Designing a small helical binder for a sigma factor

Much of this site is hydrocarbon and aromatic surface, interrupted by polar groups and the occasional charge. A binder has to shield the oily parts from water without stranding a polar group or crowding the backbone. The target is a Sigma-70 family RNA polymerase sigma factor from Catalimonadaceae, possibly a single domain of it.

Target sequence: MNSLKRYPPLNLSNKITEIDVSHCTDAQLWEEFKLGNKQAFDYIYDQFFQSLCYYGDKICDDKNLVEDVVQDLFIYLWARKERLGKTTAIKFYLFRCLRRKLIRVVSQEKKRPDPFSTLKKESIPFQLSLQQHTTHTVEEDQLYDKLTQALYQLTERQKEAIYLKFYNNLSFQEVAAVMEIEVRSVYNLIGRTVDILRKNLNQTEVSITTLMVLMLSFLLSAT

Starting binder: MKVDLSKLDPGMAALMNLLATDVAGDDKYSDNVREALALASQIFNTGEMSEETAQRIKELIEAL

Co-folded model of the target and the binder:
């Protein structure tokens, strides 16, 4: 039976089978990459390159610079693979690395002692065009507007925290480590965001029911 | 099934997931509302929806 198109090379270690990277845990995938497995590295690159660029774009409005920094990160990882620490959460590891590297690059390129001025200005496009949501009834448009108003009221730290936690699914501890703040501060940022959100929604069950139907209908249609 | 969240703005997706998580944990809402939003939050967090979950969501929408 010749269903395989290739044969694994002879292996001088106790490891004689080819790894199926698509079925690895993060820990297994990371260890294979550290051992020099190019399939593992290419899989990590393919899985995370676009999300890293997307996250970097929220920090810095120079898309070419962001892509260069993400590419440099992967080059660095490959060159140092044997010396890297273990991880069970590759997405968290890469996001933390990217944020640190990107902030450093932006600060050095500007040659300014005030690194926060650029980051504050770059975070304003979290204003999301109403053109990105599906057309709906007047009720649905009003709820979308209330969510948009809530977004406009958030601080840059609140926006980053919810993006990392609720769009990218990092744990609270991982969010804290990426943002280089205490876990308590992440809880406080998210709690204040909940307060803003509830205030803007008027907090009746009718309004929540309408938003719930919108969410569920979107999720069903997005398959 | 894979759920394509990229069609929704990331900030809106994050706020919707946050709201779903908050409501699912709040006893003032009915069991059906809380179950529906717990399922929504699970899908936002995983990016996947089983056929059983999709069918349950359709049932919950009809009950509302």

Every structure and outcome here is a computer prediction, with nothing measured at the bench.

The binder is a three-helix miniprotein of 64 residues. Higher residue numbers belong to the target, and lower ones to the binder unless marked otherwise. Each variant is built on the best design so far, the current lead, and compared with it. Mutations come in pairs, so explanations are inferences and neither partner can be judged alone.

1. L15R and M49T alter the starting design. L15, in helix 1, sits against L147, L151 and I162, while loop residue M49 touches L219, L220 and T223. There is reason to expect much weaker binding, and the lead stands. No reliable complex emerges. Arginine probably brings a charge into an oily pocket, and threonine has less reach than methionine.

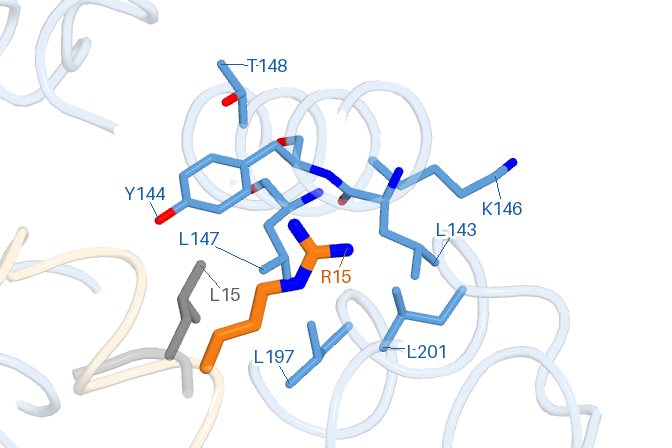
L15R overlaid on the earlier pose near target L143, L147 and L197, with the old side chain gray, the new one orange and target residues blue. These views use one predicted model apiece and draw its polar contacts as dashes; the description keeps to bonds found in a majority of the models.

2. G11V adds a side chain where helix 1 only grazes L128 and L151, and D26E lengthens a loop residue paired with R198. Carrying both, the binder is predicted to bind worse than the lead, which stays. V11 settles against both leucines, but E26 finds no steady partner, and A14 loses I162. The added packing may not repay the lost salt bridge.

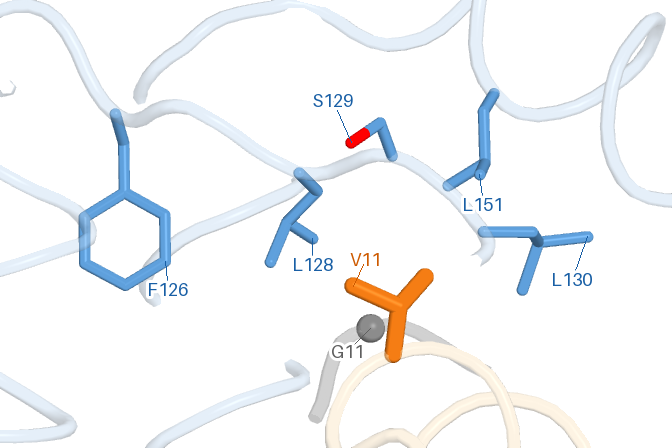
G11V beside target L128, L130 and L151.

3. M12H and A14E change helix 1, where M12 touches Y144, L147 and T148, and A14 touches I162. Modelled binding drops sharply, and the pair is discarded. The variant has no dependable pose. A carboxylate facing isoleucine would be costly to bury, and histidine's rigid ring may fit poorly.

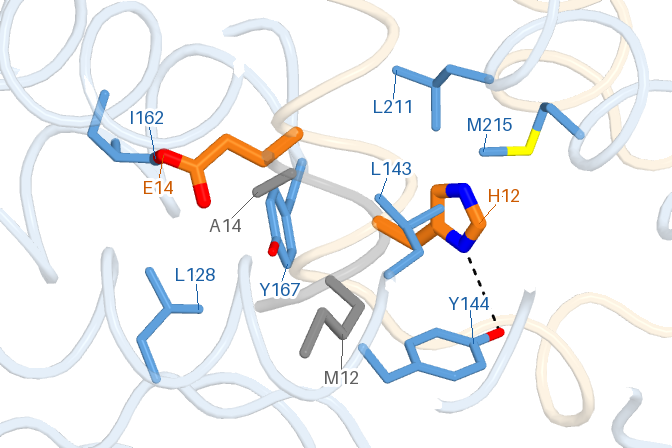
M12H and A14E near target Y144, I162 and Y167.

4. M12R replaces that same methionine, and L19V shortens a helix 1 residue touching L197, L201 and L211. There is reason to expect stronger binding, so this becomes the current lead. R12 keeps Y144 and L147, adds L130, and hydrogen bonds to T148 and the backbone of Q131. V19 gives up L201. Arginine plausibly suits this boundary because its carbon stem can pack while its tip reaches polar partners.

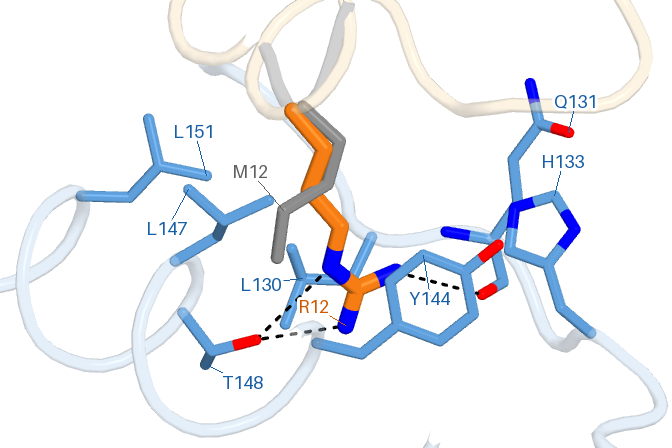
M12R among target L130, Q131, Y144, L147 and T148.

5. D9M changes a loop residue lying against L130 and Q131, and A20V enlarges a helix 1 residue facing M215. With these, the binder is expected to bind far worse, and neither is kept. The prediction settles on no convincing arrangement. Aspartate often caps the start of a helix, a job methionine does poorly, and valine may crowd position 20.

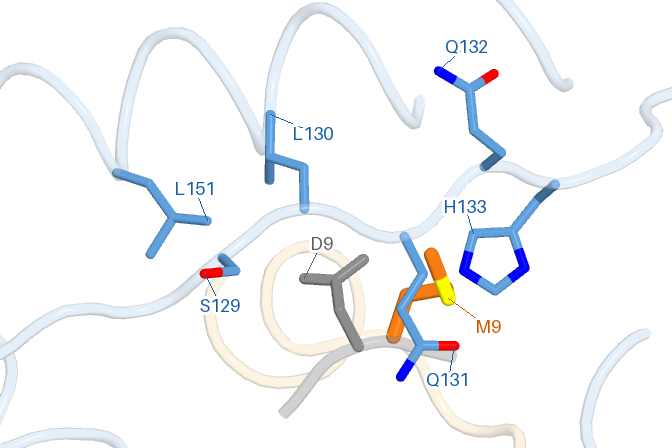
D9M overlaid on the earlier pose by target L130, Q131 and Q132.

6. L8E and L15N replace two leucines. Loop residue L8 touches H133, Y144 and F218, and L15 touches L147, L151, I162 and L197. Predicted binding falls steeply, leaving the lead in place. No trustworthy complex forms. Both mutations put polar groups against largely nonpolar surfaces, which probably cannot replace the hydrogen bonds those groups make with water.

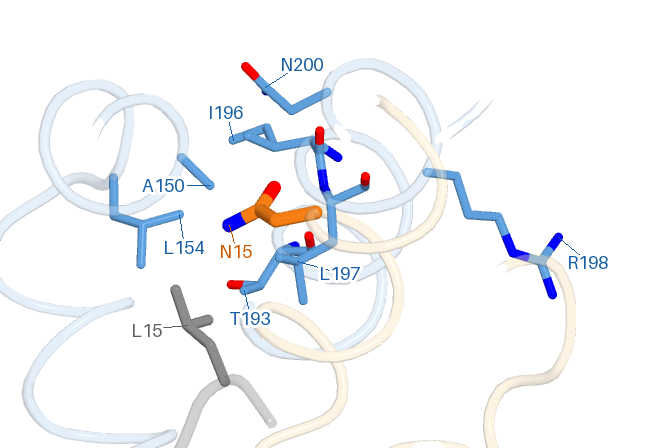
L15N overlaid on the earlier pose near target A150, L154 and L197.

7. N45W changes a helix 2 residue that rests on N169 and makes a backbone hydrogen bond to it. L64S changes the terminal leucine against T209 and M212. Binding is expected to be much weaker, and the variant is dropped. W45 merely brushes K165, and S64 scarcely reaches T209, M212 and V213. Both footholds are largely lost, perhaps because tryptophan is too bulky and serine too small.

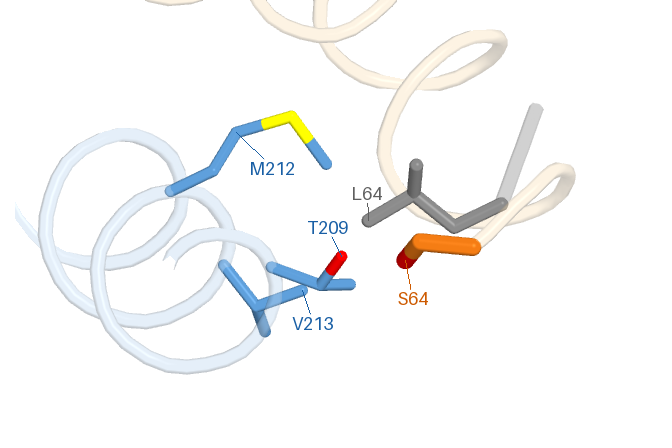
L64S beside target T209, M212 and V213.

8. L8D replaces the leucine on H133, Y144 and F218. P10S replaces the helix 1 proline against the target's Y54, Y163 and Y167. This binder is predicted to bind far worse than the lead and is set aside. Its placement is uncertain. Leucine and proline both offer hydrocarbon to aromatic rings, which aspartate and serine probably cannot match.

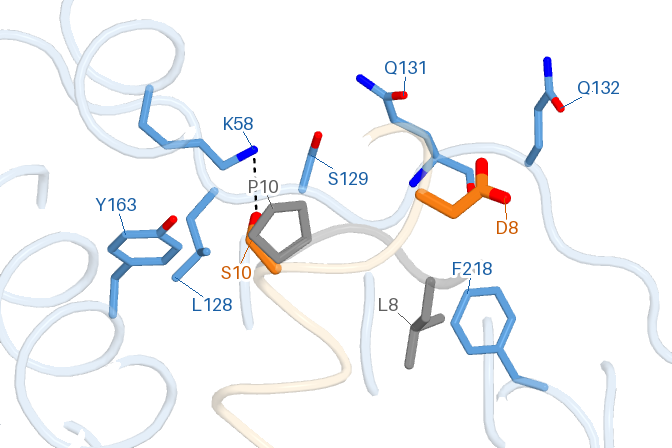
L8D and P10S near the target's K58, Q131, Y163 and F218.

9. V19L restores leucine where valine touches L197 and L211, and A40L enlarges a helix 2 residue facing M215. Modelled binding rises, and both mutations enter the lead. L19 touches L201 and L211, while L40 spans M212, M215 and L216. The binder's L5 also gains packing and a backbone hydrogen bond with Y167. Leucine at 40 likely fills space that alanine leaves open along the target helix.

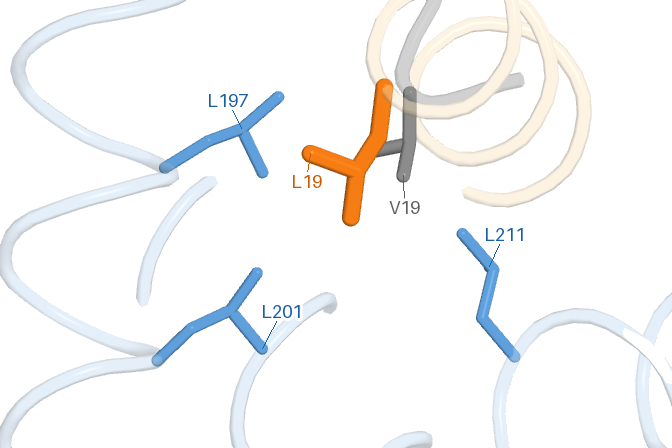
V19L among target L197, L201 and L211.

10. A20L enlarges the alanine against M215, and I61V trims a helix 3 residue touching M212 and V213. There is reason to expect much weaker binding, so the lead is unchanged. L20 adds L211, but the binder's M16 and L37 both lose that residue, and V61 lets go of V213. Extra bulk at 20 may displace its neighbors, consistent with the A20V variant.

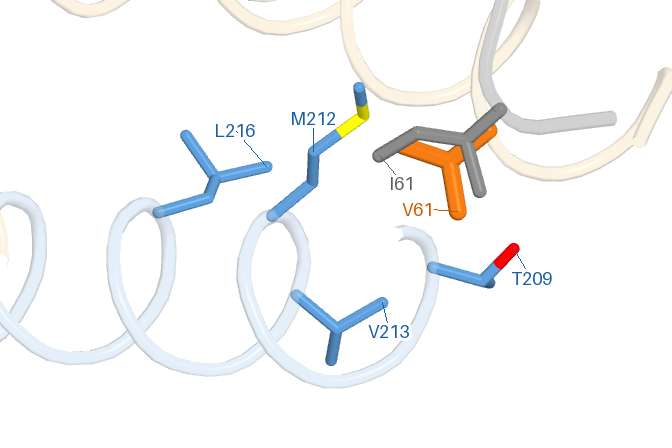
I61V near target M212, V213 and L216.

11. K7S and D9N alter the loop before helix 1, where K7 touches A222 and D9 touches L130 and Q131. Carrying them, the binder is expected to bind far worse, and both are rejected. S7 only skims Q132 and F218. N9 gains hydrogen bonds to S129, Q131 and Q132, yet R12 loses its bond to Q131 and L5 its packing on Y167. The new bonds may come at the expense of more useful contacts.

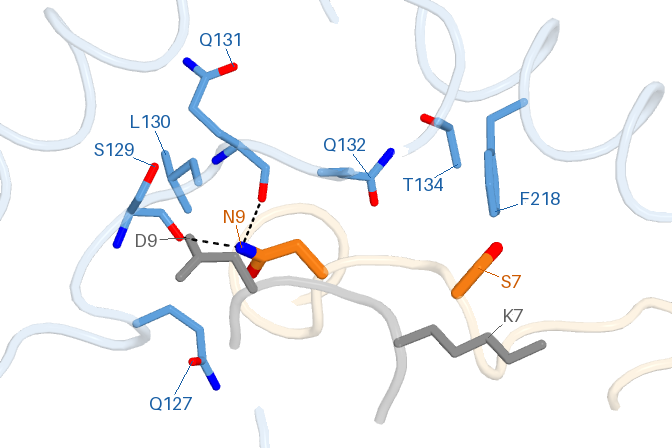
D9N and K7S near target S129, Q131, Q132 and F218.

12. L19K replaces the leucine against L201 and L211, and I43E replaces a helix 2 residue on L219. Computed binding drops heavily, and the lead holds. No credible pose is found. Each mutation points a charge at leucine side chains, which likely offer nothing to offset the cost of shedding water.

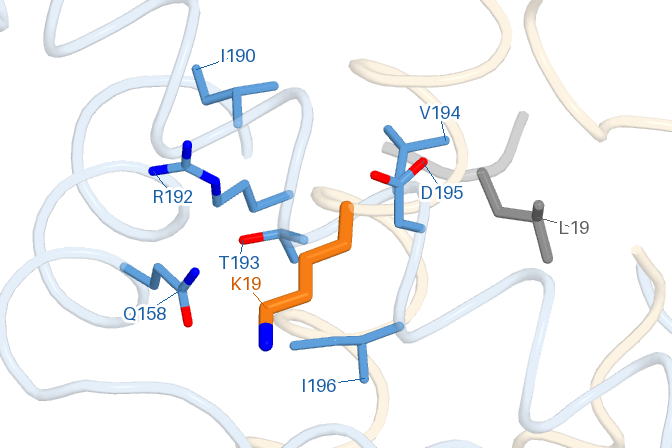
L19K overlaid on the earlier pose near target T193, V194 and I196.

13. R12I replaces the arginine that packs against L130, Y144 and L147 and bonds to Q131 and T148. A14L enlarges the alanine against I162 and F166. Binding is predicted to be much weaker, and neither carries forward. The binder shifts, with I12 on Y144 and M215 and L14 on F166 and L197, while P10 loses Y163. Isoleucine cannot make arginine's hydrogen bonds, and leucine may push helix 1 out of its seat.

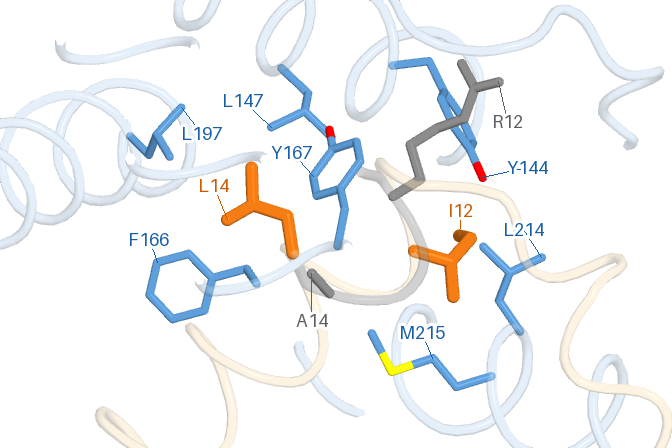
R12I and A14L near target Y144, F166, L197 and M215, with the old binder overlaid on the new pose.

14. L8K and D9M change adjacent loop residues, one touching F218 and the other L130 and Q131. This binder is modelled as binding far worse than the lead and is discarded. It finds no well-defined position. Variants with either charge at 8 have now fared badly, which suggests a need for a nonpolar side chain, although D9M could also be responsible.

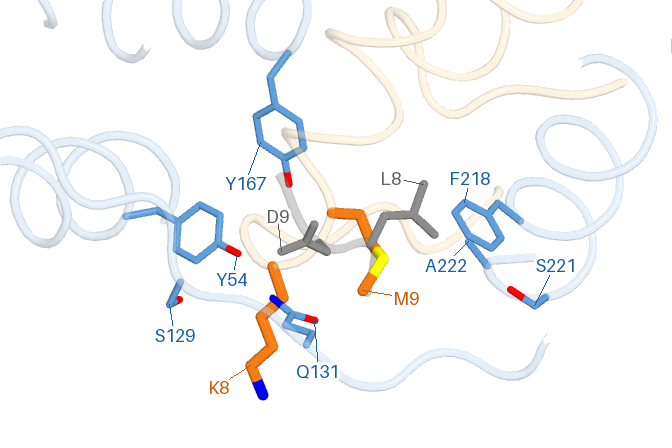
D9M and L8K overlaid on the earlier pose near target Q131, F218 and A222.

15. L18N replaces a helix 1 leucine nestled among F166, T193, V194 and L197. M49Q replaces the methionine on L219 and L220. Predicted binding falls a long way, and the lead remains. The complex cannot be placed with confidence. Both amides are roughly the size of what they replace, so polarity is the likelier problem.

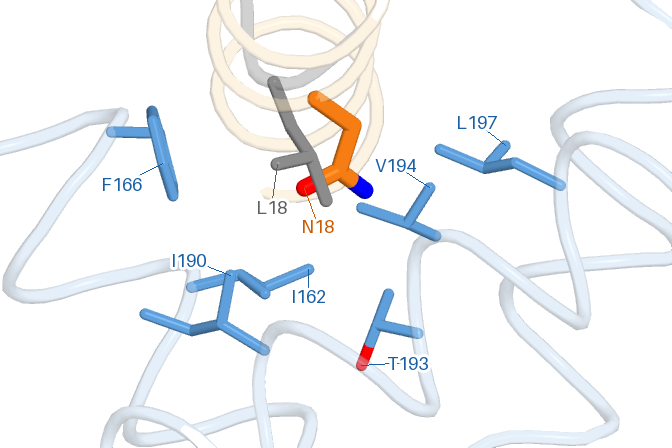
L18N overlaid on the earlier pose among target F166, T193, V194 and L197.

16. L37G removes a helix 2 side chain touching L211 and M212, and L64M changes the terminal residue on M212. There is reason to expect stronger binding, making this the current lead. G37 hardly meets M212, while M64 lies against T209 and V213. L19 gains L197 and M212, though L5 loses Y167. Glycine usually destabilizes helices, but here the vacancy may let the surfaces repack. The contacts alone do not settle the cause.

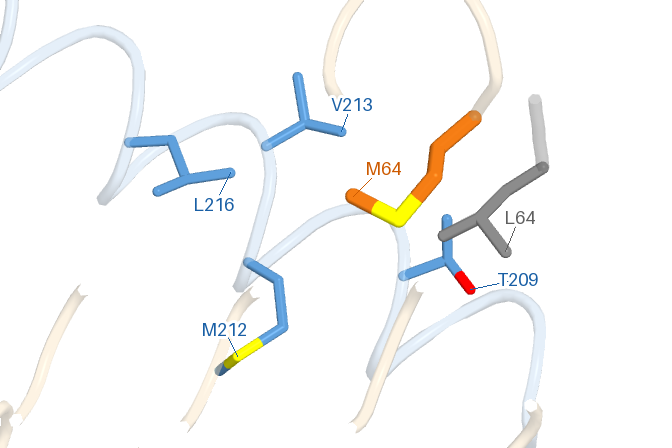
L64M near target T209, M212 and V213.

17. S30R changes a loop residue with no steady target contact, and M64W replaces the methionine against T209 and V213. With both, the binder is expected to bind far worse, and they are dropped. No reliable pose results. Tryptophan may be too large for a spot that accepts leucine and methionine, and the contacts say nothing about arginine's role.

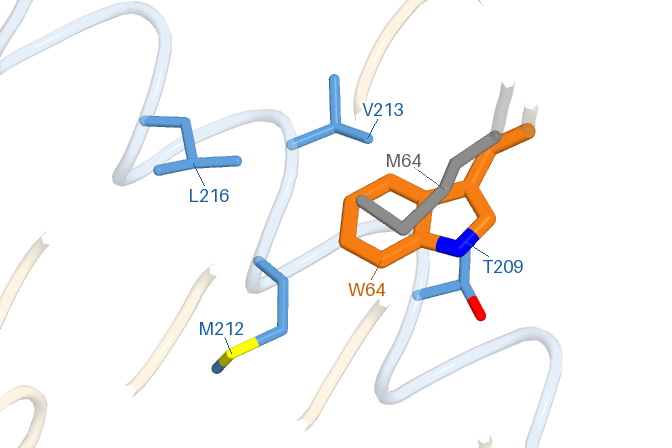
M64W overlaid on the earlier pose by target T209, V213 and L216.

18. D9Q replaces the aspartate against L130 and Q131, and L15I reshapes the leucine among L147, L151 and I162. Modelled binding declines, so the lead is retained. I15 keeps those partners and adds L197, but Q9 only grazes Q127. R12 loses L147 and both hydrogen bonds. As with D9N, replacing the aspartate may unsettle the nearby arginine.

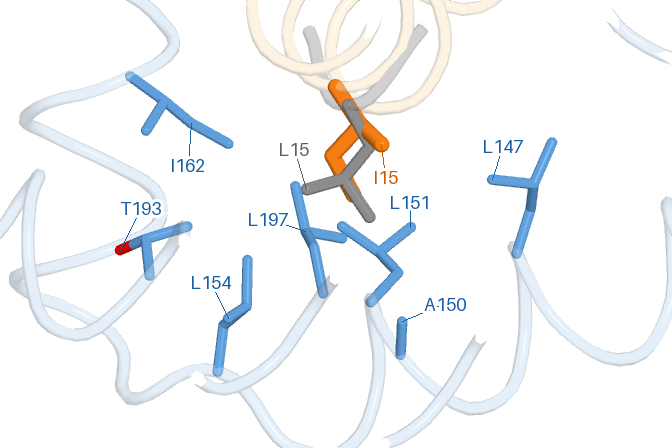
L15I among target L147, L151, I162 and L197.

The best design overall is variant 16, which differs from the start by M12R, L37G, A40L and L64M. It is predicted to bind far better than the starting binder, with a confidently modelled interface.

Final binder: MKVDLSKLDPGRAALMNLLATDVAGDDKYSDNVREAGALLSQIFNTGEMSEETAQRIKELIEAM

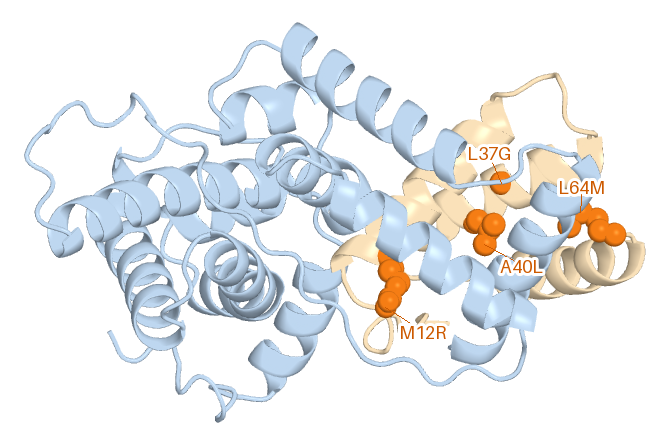
The final complex, with the target pale blue, the binder pale orange and the side chains that differ from the start as orange spheres.

The predictions favor a hydrophobic face on helix 1, with L15 against L147, L151 and I162, L18 against F166 and V194, and leucine or valine at 19 near L197. A second nonpolar patch, from L40, I43, M49, I61 and M64, covers the target from T209 to T223. L8 and P10 supply hydrocarbon to the target's aromatic rings.

Polar groups are favored where they have partners: R12 reaching Q131 and T148, D9 nearby, D22 and D26 pairing with R198, and N45 beside N169. Positions 14 and 20 appear to need small side chains, and 64 a medium-sized nonpolar one.

With the caveat that every mutation is tested alongside another, the predictions argue against charges or amides at 8, 15, 18, 19, 43 and 49, against extra bulk at 14 and 20, and against new contacts that cost R12 its hydrogen bonds.